Client: The target is a Rap1a/Tai family immunity protein from Stenotrophomonas maltophilia.

Target sequence: MSSARASAYIQGVADASHGQWCGQGRILPHELVDHVSSHLRQLPRERLQQGASSLVAEALRTAFPCGGGASRGGSAEPGKDE

Starting binder sequence: MEELLKNPKVRKIAQEVVEKYPHSSPEVEKALFVKAVRNDPSLSPKEREEYAKEAEEFSGDEWIIFIILASN

The predicted pose of the binder on its target:
């Protein structure tokens, strides 16, 4: 994993999204990058126009969901299969 | 963007730009990438022009997404 540029961007979004995903302090930076890149690869091309910070935050919520009652809020927007 | 990501030579060029110039702005990174693509003899003249034009049109957000995907 040689891209510090990608890692720094993703870590910044992760910090800004602190309350939206879970596992802070336990997940290594390269693991964040791997999960985010896997999420982005699955998205249809149209979704990649939605802004990088929003998509990265979505990737973090998907890869590291919070198991408490807060995680159920994300199901109000059913766009999963795109 | 998908066309560029399918080409391993293009992905390698992107990785090298961000590795060599870690303190550069996204606009400088994009400009260096475009130049490298336009001058890469392993790419066909059609590929050079098409990929360079597509990359020049990347927004800052699109460039960041491209770098994330090209690095992994």
């Amino acid at each position: 994993m040689s891209s510090a540029r990608a890692s720094a961007y993703i870590q910044g979004v992760a910090d800004a999204s602190h309350g939206q995903w879970c596992g802070q302090g336990r997940i290594l930076p390269h693991e964040l990058v791997d999960h985010v890149s896997s999420h982005l690869r699955q998205l249809p091309r149209e979704r990649l126009q939605q802004g990088a910070s929003s998509l990265v935050a979505e990737a973090l919520r998907t890869a590291f969901p919070c198991g408490g009652g807060a995680s159920r809020g994300g199901s109000a927007e059913p766009g999963k299969d795109e | 963007m998908e066309e560029l990501l399918k080409n391993p030579k293009v992905r390698k060029i992107a990785q090298e730009v961000v590795e060599k110039y870690p303190h550069s702005s996204p606009e400088v990174e994009k400009a260096l990438f475009v130049k490298a693509v336009r001058n890469d003899p392993s790419l066909s003249p059609k590929e050079r022009e098409e990929y360079a034009k597509e990359a020049e049109e990347f927004s800052g957000d699109e460039w960041i997404i491209f770098i994330i995907l090209a690095s992994n």

Consultant: The structures and binding effects discussed here are all computed predictions, not experimental measurements.

Client: Trial 1 edits the binder with Q15R and N72D. What do they do to the interaction?

Consultant: Nothing notable; the predicted interaction holds. Binder position 15, in helix 2, has no stable target contact before or after. At the binder's tail, N72 rests against target S37, while D72 finds no lasting partner. Elsewhere, binder E2 gains a salt bridge to target R45 and binder S24 a backbone hydrogen bond to target R5, but binder D61 loses its hydrogen bond to target A52. The starting design remains the running best.

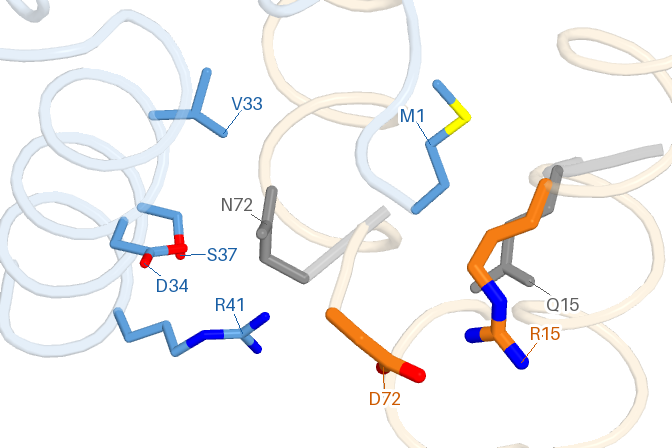
N72D and Q15R with target M1, V33, D34, S37 and R41, showing old side chains in gray, new ones in orange and target residues in blue. Dashes in these pictures mark polar contacts in a single prediction; some don't hold up in repeat predictions, and the text doesn't count them.

Client: Do V18T, P26D and I64Y in trial 2 strengthen or weaken the complex?

Consultant: They are predicted to weaken it, so none is kept. In the running best, binder V18 in helix 2 lies against target R5, which binder P26 in helix 3 only grazes. Binder I64, in helix 5, sits against target Y9 and A52. The variant cannot be placed reliably on the target, so no single edit can be blamed.

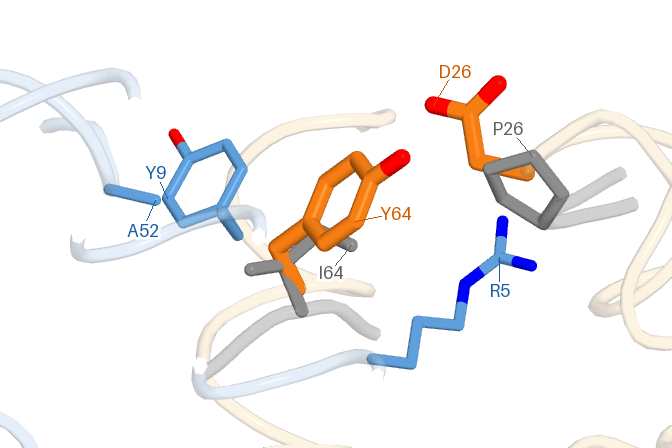
I64Y and P26D with target R5, Y9 and A52.

Client: How does predicted affinity change with E2Q, E3Q and E19N in trial 3?

Consultant: Predicted affinity holds steady, and the running best stays. In binder helix 1, E2 skims target R45, Q2 skims both R45 and L48, and position 3 has no regular partner. Binder E19 leans on target S2, whereas N19 brushes target S3 and A4. These three negative charges seem dispensable at this stage.

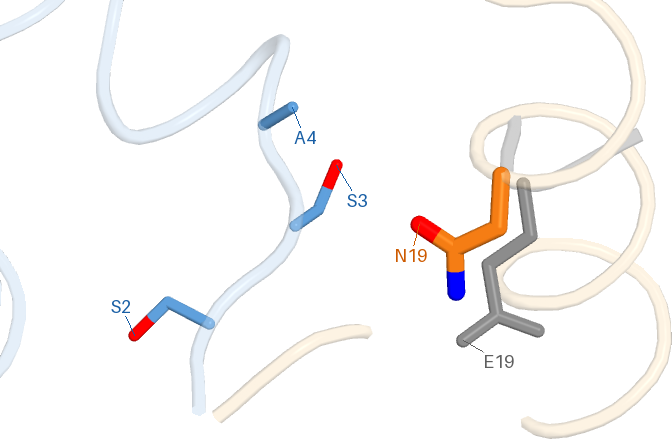
E19N with target S2, S3 and A4.

Client: Is the trial 4 version, with E19Q and D61K, a better binder than the running best?

Consultant: No, it is predicted to be poorer and is dropped. Binder E19 contacts target S2, while binder D61, in helix 5, sits against target G51 and A52 and hydrogen-bonds to the latter's backbone. The variant has no dependable placement. A lysine side chain cannot accept that hydrogen bond, a plausible cause, though D61K is not tested alone.

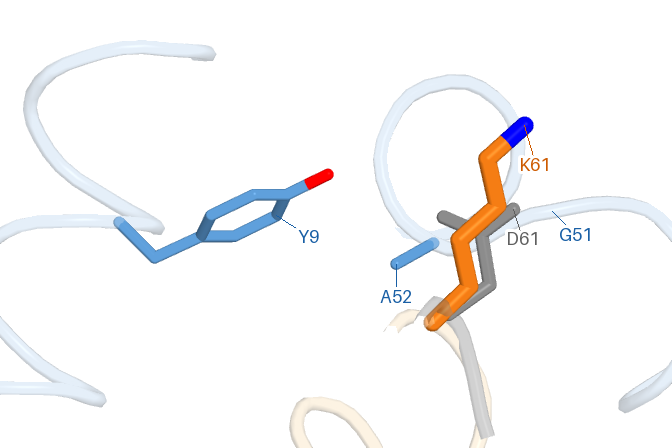
D61K with target Y9, G51 and A52.

Client: Do V28E and E29D in trial 5 impair binding?

Consultant: No; predicted binding is left intact, though neither edit is carried forward. In binder helix 3, position 28 has no steady partner either way. Binder E29 lies along target R5 and forms a salt bridge with it. The shorter D29 keeps the bridge without the packing, suggesting that charge matters more than length here.

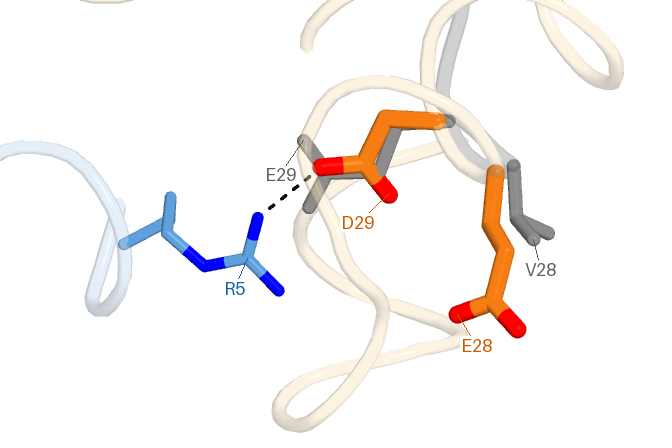
E29D and V28E with target R5.

Client: How would you characterise the impact of A14P, V18T and I64Y on the bound state in trial 6?

Consultant: The modelled bound state is stabilised, making this the running best. Binder P14 grazes target S3, where alanine had no partner, and binder position 18 moves from target R5 to A4. Binder Y64 keeps target Y9 and trades A52 for R5; an aromatic ring can suit both tyrosine and arginine neighbours. Binder E2 also gains a salt bridge to target R45. No edit earns sole credit, and V18T and I64Y fare worse with P26D in trial 2, so context appears to matter.

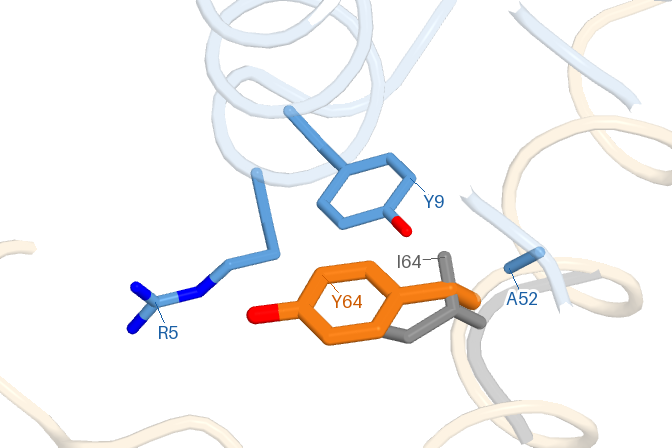
I64Y with target R5, Y9 and A52.

Client: Say what Q15R and S24T do to the interaction in trial 7.

Consultant: They tighten the predicted interaction, and both are kept. Binder R15 lies against target M1, S2 and S3, as Q15 does. In a binder loop, T24 retains the backbone hydrogen bond that S24 makes to target R5. The unchanged contacts leave the gain unexplained.

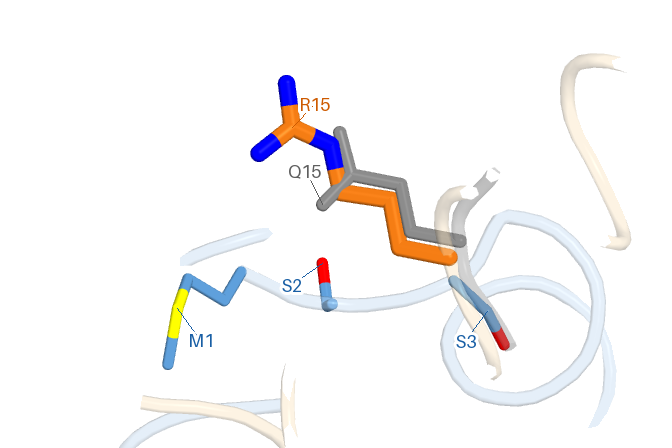
Q15R with target M1, S2 and S3.

Client: Trial 8 brings K12I and N72R. Is the complex stronger or weaker?

Consultant: Far weaker in the prediction, so both are discarded. Binder K12, in helix 2, has no stable contact, and binder N72 lightly touches target M1, D34 and R41. The variant has no trustworthy bound arrangement. The new arginine might repel target R41, but K12I could also contribute.

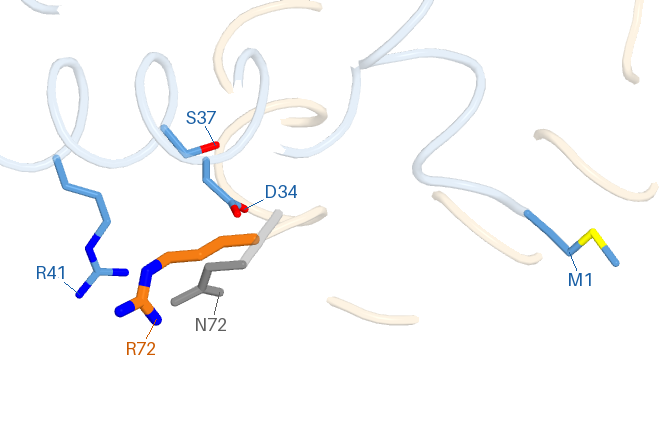
N72R with target M1, D34, S37 and R41.

Client: Describe the change in predicted affinity from D61N, A70I and S71D in trial 9.

Consultant: Predicted affinity falls sharply, and the running best stands. All three sit in binder helix 5, where D61 hydrogen-bonds to the backbone of target A52, A70 brushes target M1, and S71 rests on target S2. The new contacts are uncertain. Added bulk or charge may crowd the target's N-terminus, or the lost charge at binder position 61 may matter.

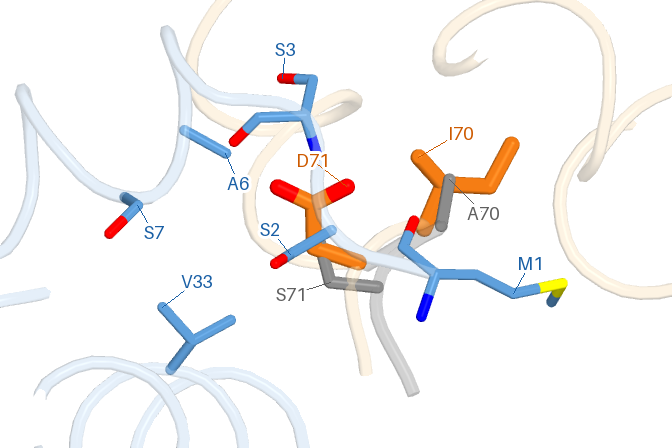
S71D and A70I, with the variant laid onto the earlier design's pose, beside target M1, S2, S3, A6, S7 and V33.

Client: Does trial 10, with R15K and I68L, give a better binder than the running best?

Consultant: No, it is predicted to be much poorer and is set aside. Binder R15 contacts target M1, S2 and S3, and binder I68, in helix 5, nestles against target I10, S37 and L40. The variant cannot be positioned with confidence. Since the edits preserve charge and hydrophobicity, side-chain shape probably matters at one or both sites.

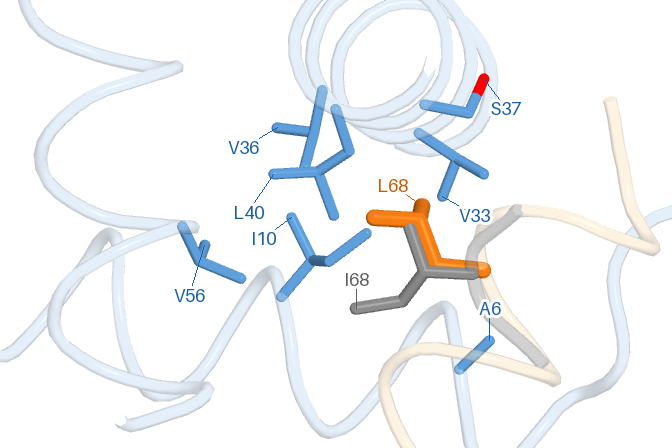
I68L, with the variant laid onto the earlier design's pose, beside target A6, I10, V33, V36, S37, L40 and V56.

Client: Does P26E alone impair binding in trial 11?

Consultant: Yes, predicted binding is severely impaired, so proline stays. Binder P26 now rests against target R5, while the E26 variant has no reliable placement. An acid near that arginine is evidently not enough; glutamate may fit this part of helix 3 poorly.

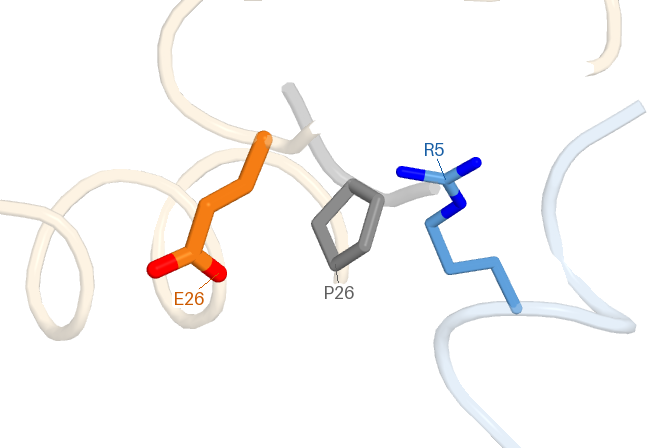
P26E with target R5.

Client: What is the impact of E29Y on the bound state in trial 12?

Consultant: The modelled bound state is strongly destabilised, and the edit is dropped. Binder E29 offers target R5 both packing and a salt bridge. The tyrosine's contacts are uncertain, but it cannot supply that charge pairing. Together with the tolerated aspartate in trial 5, this suggests the position needs an acid.

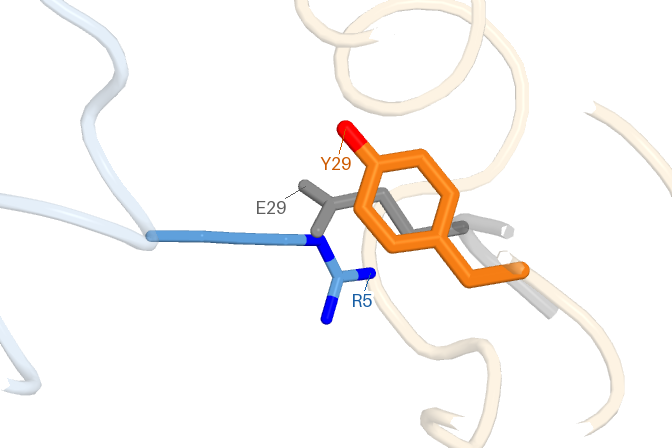
E29Y with target R5.

Client: What do E62Q and N72D do to the interaction in trial 13?

Consultant: They tighten it in the prediction, giving a new running best. In binder helix 5, E62 has no lasting partner, whereas Q62 just reaches target Q49. Binder position 72 goes from glancing contacts to packing and a salt bridge with target R41. That bridge may help, but the edits come together, and D72 does not form it in trial 1.

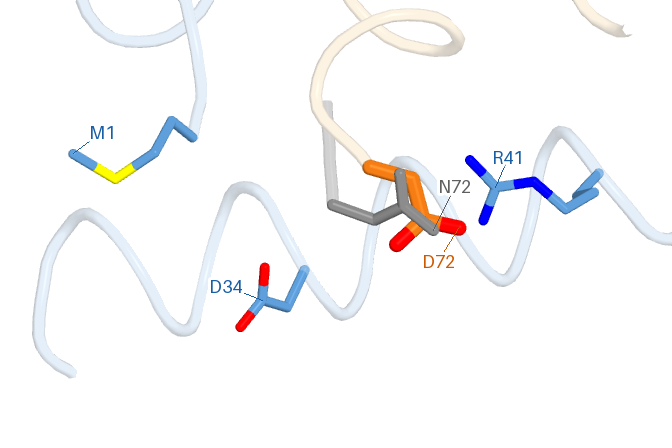
N72D with target M1, D34 and R41.

Client: Does P26D alone strengthen or weaken the complex in trial 14?

Consultant: It strengthens the predicted complex and is carried forward. Binder D26 sits against target R5 as proline does, without a salt bridge, and binder Q62 gains a hydrogen bond to target Q49. Aspartate may fit where the longer glutamate does not, although trial 11 uses an earlier background. P26D is also part of the losing trial 2, so its benefit may depend on the surrounding sequence.

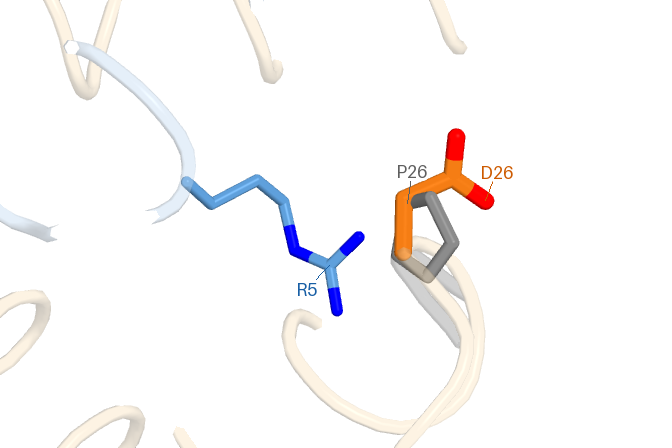
P26D with target R5.

Client: How does predicted affinity respond to E27L in trial 15?

Consultant: Predicted affinity falls steeply, so the edit is rejected. Binder E27, in helix 3, has no stable target contact, while L27 settles against target L48 and the binder shifts. Binder D26 and V28 now meet target R45, but binder R15 loses target M1 and S2. The new hydrophobic side chain may encourage a less favourable arrangement.

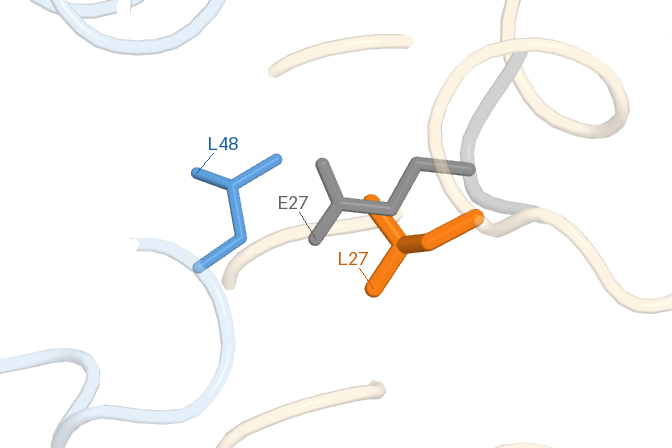
E27L with target L48, the old binder laid onto the new pose.

Client: Is the trial 16 version, with D26P and A70I, a better binder than the running best?

Consultant: No, it is predicted to be far poorer, and neither edit is kept. Binder position 26 loses target R5, and binder position 70 loses its light touch on target M1. Binder S25 also gives up a backbone hydrogen bond to target R5, and binder S71 leaves target S2. Proline serves in earlier running bests and A70I also appears in trial 9, so the isoleucine is a suspect, though never isolated.

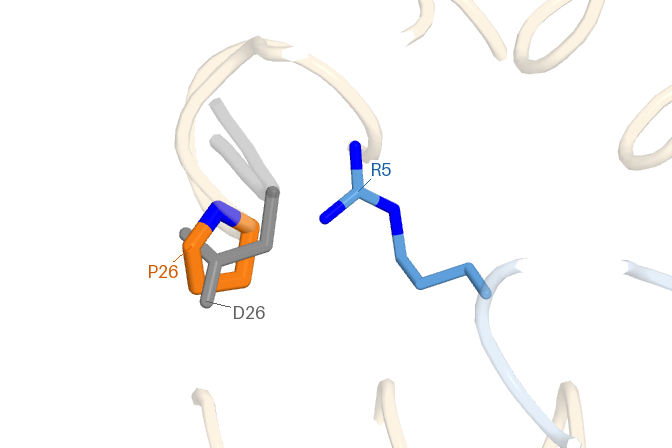
D26P with target R5.

Client: Which design is best overall?

Consultant: The trial 14 design, predicted to bind far better than the start, with a confidently modelled interface. It carries A14P, Q15R, V18T, S24T, P26D, E62Q, I64Y and N72D.

Final sequence: MEELLKNPKVRKIPREVTEKYPHTSDEVEKALFVKAVRNDPSLSPKEREEYAKEAEEFSGDQWYIFIILASD

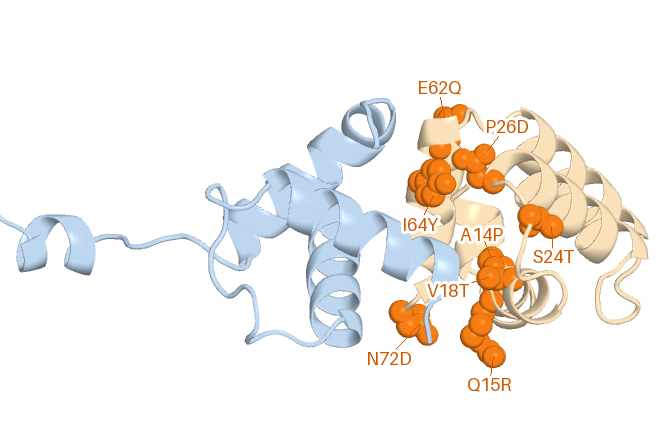
The whole final complex, with the target pale blue, the binder pale orange and side chains that differ from the start as orange spheres.

Client: What does this target want from a binder?

Consultant: The predictions favor a hydrophobic face on binder helix 5: Y64 against target R5 and Y9, with binder I65, I67, I68 and L69 covering target A6, I10, L40, L48, A52 and L55. They also favor surrounding target R5 with an acid at binder position 29, a short aspartate at 26, and backbone hydrogen bonds from 24 and 25.

Around the edges, the favored design pairs binder acids E2 and D72 with target R45 and R41, hydrogen-bonds binder D61 and Q62 to target A52 and Q49, and lays binder R15 along the target's N-terminus.

In the binder, the predictions argue against glutamate at 26, leucine at 27 and tyrosine at 29. Less certainly, since these come only in combinations, they disfavor replacing D61, R15 or I68, adding bulk at 70, an acid at 71 or arginine at 72.